# How a minibinder fits the edge of a TsaE sheet

The binder covered an exposed β-strand on TsaE, a tRNA threonylcarbamoyladenosine biosynthesis protein from the Patescibacteria group, along with the preceding loop and a neighboring helical surface of hydrophobic and charged residues.

Target sequence: MKIISRSLAETEKFAQDFVAKLIPKKDEATLVALSGELGSGKTTFVQCVARTLGVQENITSPTFVIMKKFSIFNFQFSNLYHLDAYRLERGEELAKLGLEEIVAEPRNLIFLEWPENVKNVLPKDIPKISFEFIDENTRKIVL

Starting 63-residue minibinder: MTILKKFDEAVKKYGAGNVVLIIRLPPPDPDGKVKYEVEVEGPSKDKKSDKKIQKELKEFLKQ

Predicted complex (target, then binder):
């Protein structure tokens, strides 16, 4: 499926529709890989998901963030994780934080940016959303 | 026990709501040590719980 987003509001609508269709798995977390170049909309999408789930960030933009964990009040999911492996070369840094437990928990919703940097600690065949920068206000989103 | 489980315990202990755990991994210092850093943020009107949780997590990381 292809979506063309021409504004933050359109990305927000896409995130709302995406969240509405999620079905938690029985025995493992819902883990979604996000691919695309810097500035392609991956982080913006996760922020839209967080807002859809009722979570607000008071963001200053700290550097070197590898994980954010949000407690969410939702009947399907209890936690939202935003993982960013951009600066990682291997998955050991995430493994030390308990990644195996995170991915094993059915009530976790997980978005992972830069999955290629941590393949050694990830399950196989992770669903992917691809983001492409088109112009300043336009992104292409492919499921 | 992991930092994530410690965070969950602290949230419950202090009755905090709508807090976010942020984990940072800066580049190693010159001696090669890699250290996780943590921040706890929330939209809470009362920030005392956030600071108490953050303090406990920083102490946990020292061990």
């Amino acid at each position: 499926m292809k979506i063309i987003s021409r504004s933050l509001a359109e990305t927000e609508k896409f995130a709302q529709d995406f969240v509405a269709k999620l079905i938690p798995k029985k025995d493992e977390a819902t883990l979604v890989a996000l691919s695309g170049e810097l500035g392609s909309g991956k982080t913006t999408f996760v922020q839209c998901v967080a807002r859809t789930l009722g979570v607000q960030e008071n963001i200053t933009s700290p550097t070197f963030v590898i994980m954010k964990k949000f407690s969410i009040f939702n009947f399907q999911f209890s936690n939202l994780y935003h993982l960013d492996a951009y600066r990682l070369e291997r998955g050991e840094e995430l493994a030390k934080l308990g990644l195996e437990e995170i991915v094993a928990e059915p009530r976790n919703l997980i978005f992972l940016e830069w999955p290629e940097n941590v393949k050694n600690v990830l399950p196989k065949d992770i669903p992917k959303i691809s983001f492409e920068f088109i112009d300043e206000n336009t992104r292409k989103i492919v499921l | 026990m992991t930092i994530l489980k410690k965070f969950d315990e602290a949230v419950k202990k202090y009755g905090a709501g709508n807090v976010v755990l942020i984990i940072r991994l800066p580049p190693p210092d010159p001696d090669g040590k890699v250290k996780y850093e943590v921040e706890v943020e929330g939209p809470s009107k009362d920030k005392k719980s956030d600071k108490k949780i953050q303090k406990e997590l920083k102490e946990f990381l020292k061990q």

All structures and binding effects here are computed predictions that only experiments could confirm.

Initially, the binder's Leu21, Ile23 and Leu25 formed backbone hydrogen bonds along the target segment from Phe64 to Lys69. From the binder's first helix, Leu4 nestled against target Met67, Tyr81 and Ile102, while Phe7 and Asp8 met target Lys69.

## Round 1: V19L, L25K, V34P

Together, V19L, L25K and V34P were predicted to be neutral. In the loop after the binder's first strand, Lys25 replaced leucine's packing against target Glu93 with a salt bridge and added hydrogen bonds to target Arg87. Binder Tyr36 lost its contacts with target Glu93 and Leu97, possibly offsetting the gains. Binder Leu19 only grazed the target, and Pro34 made no lasting contact.

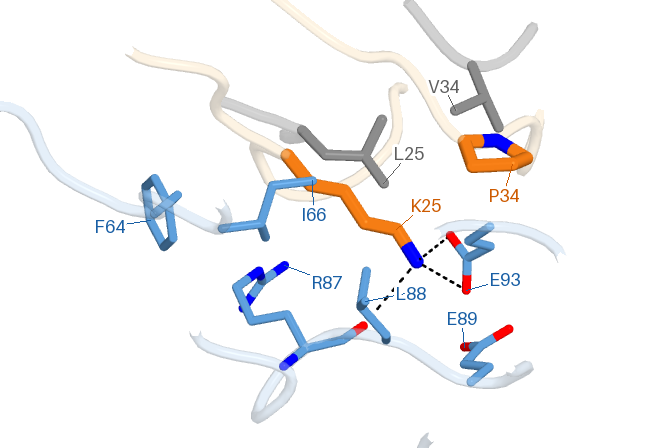
L25K and V34P, with old side chains in gray, new ones in orange, and target residues including Phe64, Arg87 and Glu93 in blue. Throughout, dashed lines are the polar contacts of just the one model drawn; some don't hold up in repeat predictions, and the text doesn't count them.

## Round 2: K5R, V19L, D46Q

Computed binding held level with K5R, V19L and D46Q. Binder Arg5 formed a salt bridge with target Glu101, Leu19 gained a backbone hydrogen bond to target Ser71, and position 46 stayed off the interface. Extra polar contacts may gain little when they replace bonds to water.

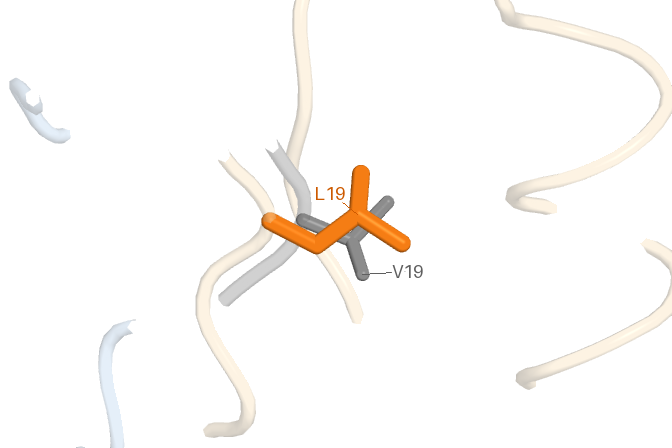
V19L, with no target residue near enough to draw.

## Round 3: I22E, P26M, P27Y

The variant carrying I22E, P26M and P27Y ranked far worse. Binder Ile22 had rested against target Val65 and Lys68, and both prolines against target Phe64. The variant could not be placed reliably, so charging a hydrophobic contact and loosening the loop are only plausible causes.

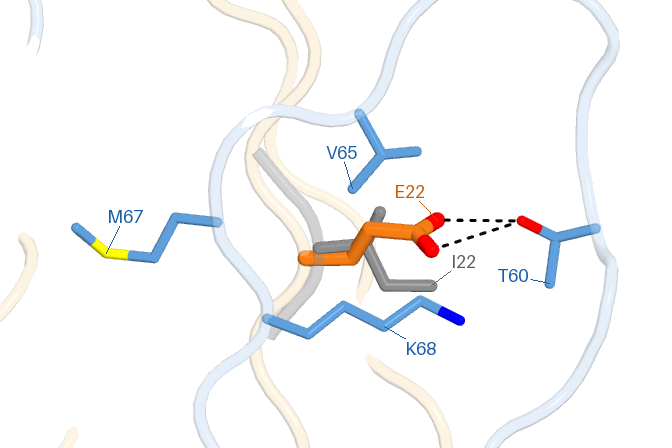
I22E with target Thr60, Val65, Met67 and Lys68.

## Round 4: F7T, L21D, R24I

F7T, L21D and R24I were predicted to be strongly deleterious, and no dependable binding geometry emerged. Threonine offers less surface than phenylalanine to target Lys69, aspartate generally suits a paired strand poorly, and isoleucine cannot reproduce arginine's side-chain hydrogen bonds to target Thr63. Any of these could have contributed.

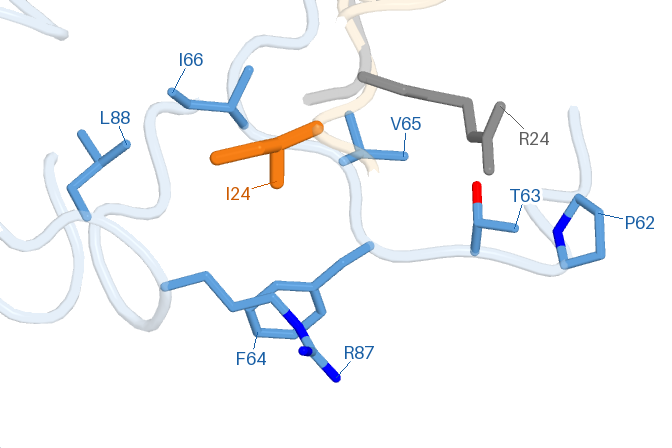
R24I with target residues including Thr63, Phe64 and Val65.

## Round 5: V19L, L25K

Pairing V19L with L25K left the ranking about unchanged. Binder Lys25 again bridged to target Glu93 while binder Tyr36 lost contacts, and Leu19 remained peripheral. The resemblance to round 1 suggests that V34P had done little there.

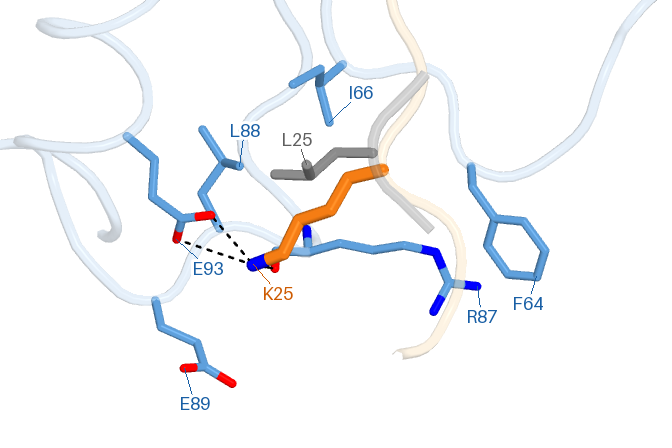
L25K with target residues including Ile66, Arg87 and Glu93.

## Round 6: I23V, E39S

With I23V and E39S, computed binding went down sharply. Binder Val23 kept the strand pairing and still touched target Ile66, Met67 and Leu97, but binder Leu4 lost target Met67 and Tyr81. The smaller valine may have disturbed this shared hydrophobic patch. However, E39S, which removed a faint contact between the binder's second strand and target Pro62, cannot be excluded.

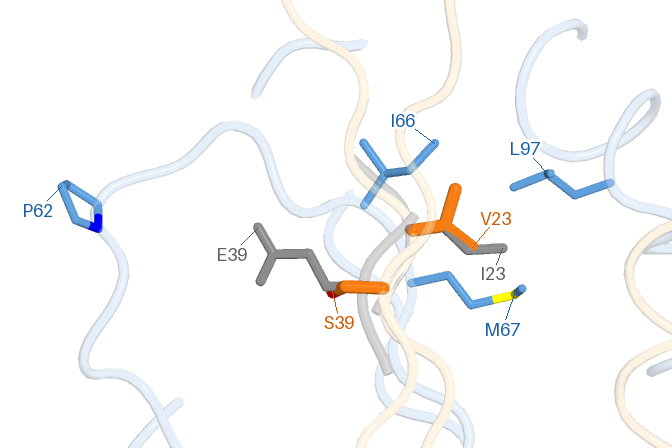
I23V and E39S with target Pro62, Ile66, Met67 and Leu97.

## Round 7: L4Y, D8Y, I22Y

The combination of L4Y, D8Y and I22Y ranked far worse than the incumbent. Binder Tyr4 and Tyr22 reached additional target residues, but Tyr8 gave up the salt bridge to target Lys69. That loss, or strain from fitting larger rings, may have outweighed the added contact.

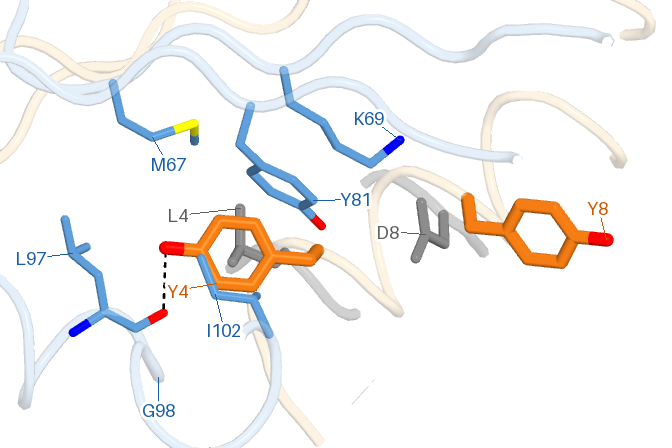
L4Y and D8Y with target residues including Met67, Lys69 and Tyr81.

## Round 8: V19L, K47R

The prediction for V19L with K47R was neutral. Binder position 19 still only brushed the target, and position 47, in the second helix, lay outside the interface. The starting design remained the incumbent.

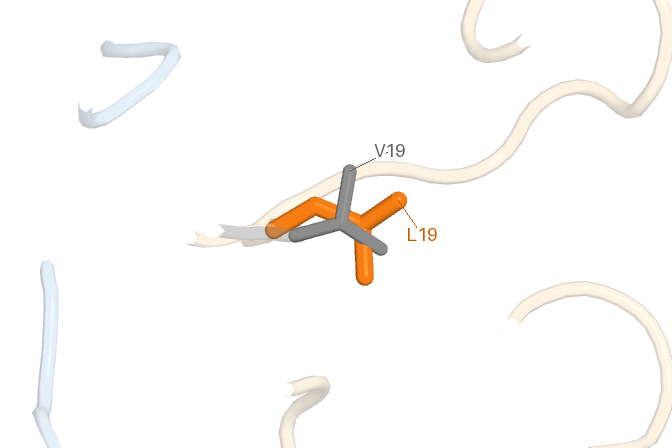
V19L, without any target residue in drawing range.

## Round 9: I3V, F7Y, V19L

With I3V, F7Y and V19L the design ranked better and became the incumbent. The contacts do not explain why: binder Tyr7 lay against target Lys69 as phenylalanine had, while Val3 and Leu19 stayed marginal. V19L had appeared only in neutral variants, which hints at the helix mutations, but neither was tested alone.

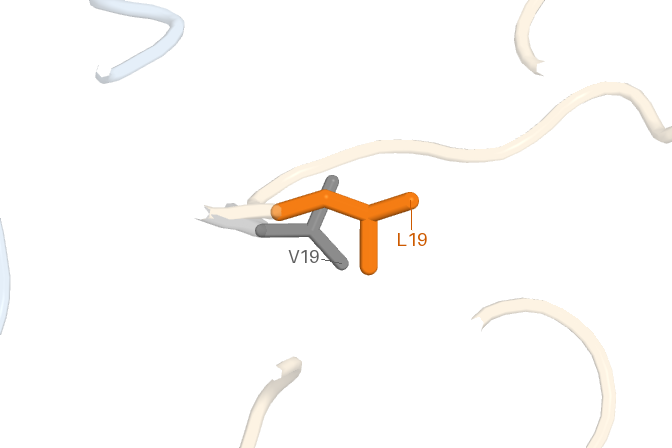
V19L on the binder, with no target residue close enough to show.

## Round 10: V3K, P26L

Adding V3K and P26L sent computed binding steeply down. Both positions lost light contacts, with target Leu97 and Phe64 respectively. Nearby, binder Thr2 left target Leu97, and binder Arg24 lost its hold on target Phe64 and the Thr63 backbone. Residues at the margin may therefore help position their neighbors.

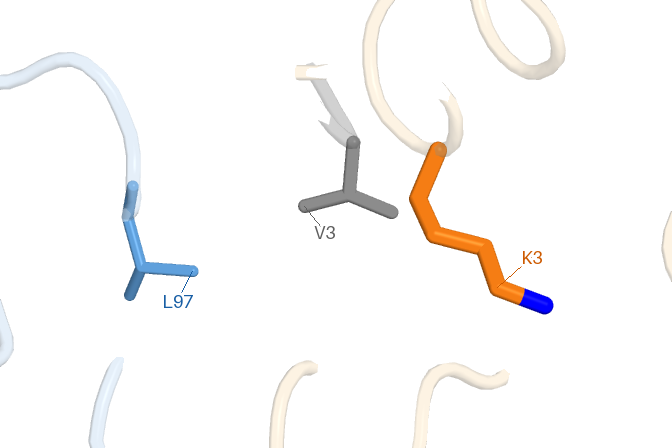
V3K with target Leu97.

## Round 11: K5I, Y7R, L19I

K5I, Y7R and L19I together ranked far worse, with no trustworthy placement on the target. Binder Lys5 had formed a salt bridge with target Glu101 in the incumbent, which isoleucine cannot do. Binder Arg7 would also put a positive charge beside target Lys69, so poorer charge matching is a reasonable guess.

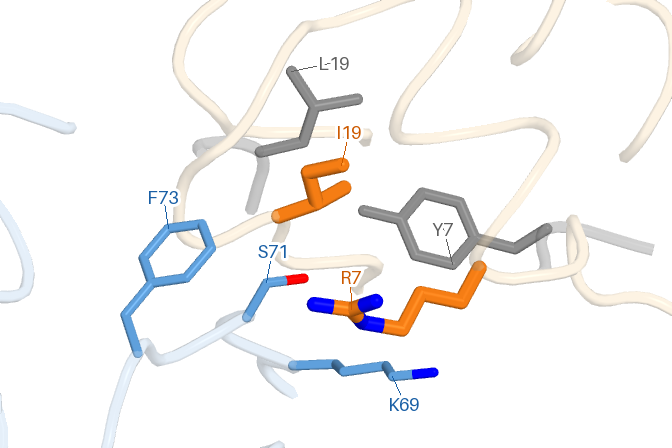
Y7R and L19I laid onto the earlier design's pose, with target Lys69, Ser71 and Phe73.

## Round 12: N18S, L19Y

N18S and L19Y were predicted to be neutral and were not kept. Binder Tyr19 gained a backbone hydrogen bond to target Ser71, while Ser18 only skimmed the surface. As in round 2, extending the pairing at this end brought no evident advantage.

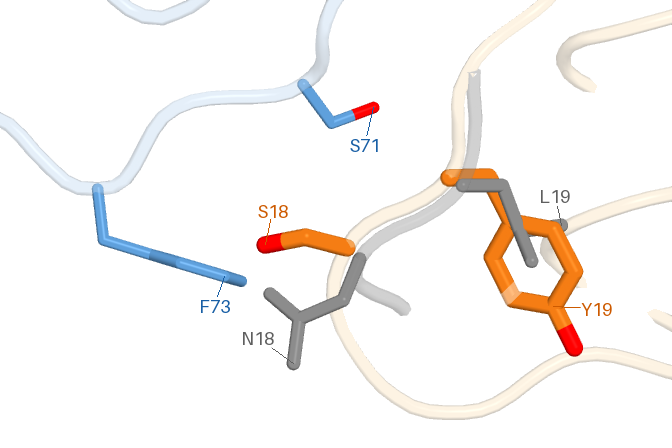
L19Y and N18S with target Ser71 and Phe73.

## Round 13: L21R, L25A, E41R

A large drop in computed binding followed L21R, L25A and E41R. Binder Arg41 formed a salt bridge with target Glu57, but the binder shifted. Its Val20 took over the pairing with target Lys69 from position 21, Ala25 lost contact, and the first helix shed packing. The strand appeared to have slipped out of register.

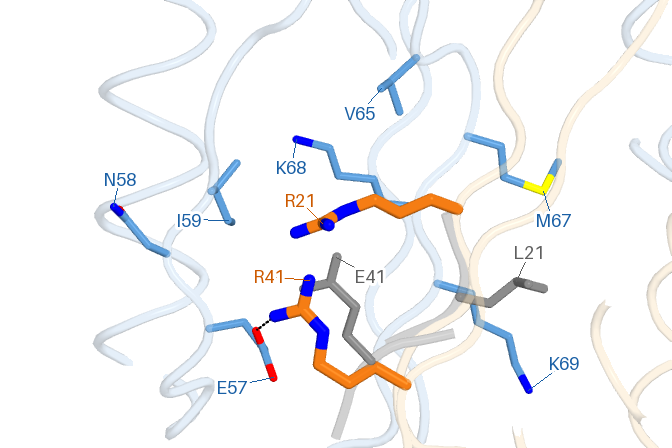
L21R and E41R with target residues including Glu57, Lys68 and Lys69.

## Round 14: P27E, V34P

P27E with V34P was predicted to be beneficial, and both joined the incumbent. Binder Pro34 settled against target Glu93 and Lys96, where valine had made no lasting contact. Binder Glu27 gave up target Phe64, but Pro26 packed there, and the backbones of binder Leu25 and Pro26 hydrogen-bonded to target Arg87. Because Pro34 had not engaged in round 1, any loop-stiffening benefit probably depended on the surrounding sequence.

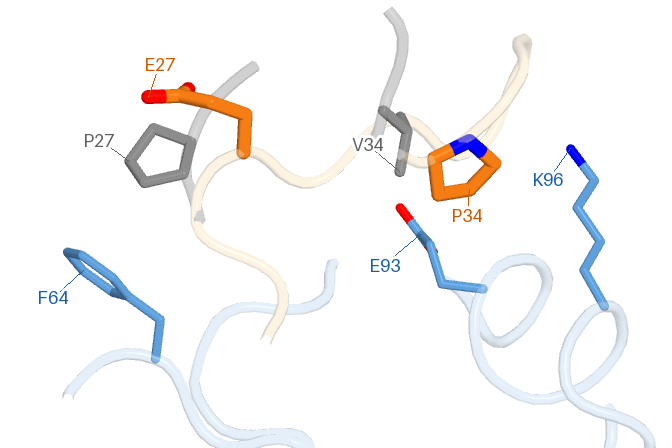
V34P and P27E with target Phe64, Glu93 and Lys96.

## Round 15: K5R, L25K

Against the new incumbent, K5R with L25K ranked worse. Binder Arg5 kept the salt bridge to target Glu101. Binder Lys25 bridged to target Glu93 but no longer packed against target Ile66, and binder Pro26, Asp29 and Pro30 each lost a contact. Both mutations had been tolerated earlier, so the remodeled loop may have relied more on leucine.

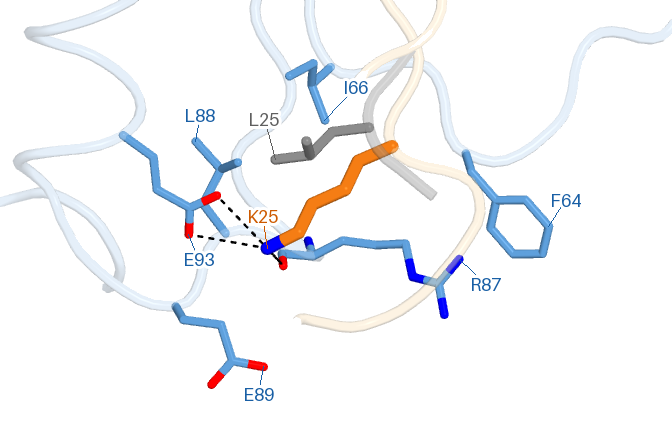
L25K with target residues including Phe64, Ile66 and Glu93.

## Round 16: I23L, R24H, P30E

Computed binding went far down with I23L, R24H and P30E. Binder Leu23 kept isoleucine's partners, and His24 still hydrogen-bonded to target Thr63. Binder Glu30, however, lost proline's contacts with target Arg90, Glu93 and Lys96, and binder Leu25 and Pro26 lost contacts too. A loosened loop seems likely, though no single mutation can be blamed.

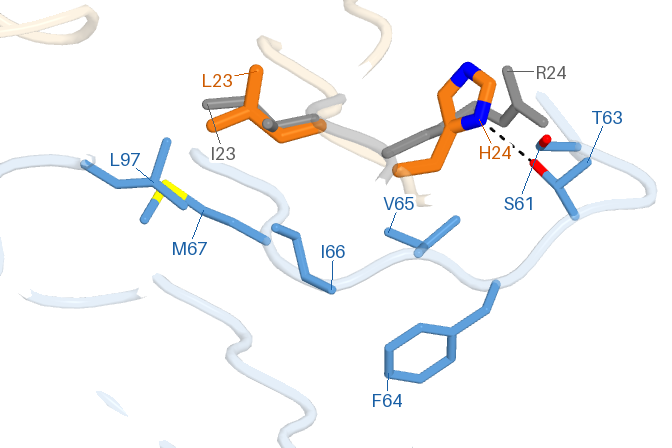
I23L and R24H with target residues including Thr63, Val65, Ile66 and Leu97.

## What this target wants from a binder

The best design came from round 14. It carried I3V, F7Y, V19L, P27E and V34P, ranked better than the start, and had a confidently predicted interface.

Final sequence: MTVLKKYDEAVKKYGAGNLVLIIRLPEPDPDGKPKYEVEVEGPSKDKKSDKKIQKELKEFLKQ

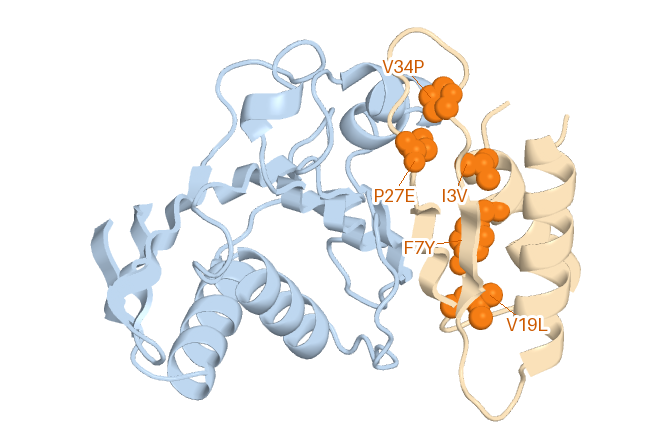
The final complex, with the target pale blue, the binder pale orange, and side chains changed from the start as orange spheres.

The predictions favor a binder whose residues 21 to 25 pair in register with the target's edge, with Ile22, Ile23 and Leu25 covering target Val65, Ile66, Met67 and Leu97, and Arg24 bonding to target Thr63. On the binder's helix, they favor leucine at 4, an aromatic ring at 7, and Lys5 and Asp8 opposite target Glu101 and Lys69. In its loop, they favor prolines at 26, 30 and 34, against target Phe64, Arg90, Glu93 and Lys96.

Since mutations came in groups, the cautions are tentative. The predictions disfavor charges at binder positions 21 and 22, even conservative replacements of Ile23, removal of the helix's salt bridges, and loss of Pro26 or Pro30. Added contacts did not improve computed binding when they came with broad losses in the existing interface.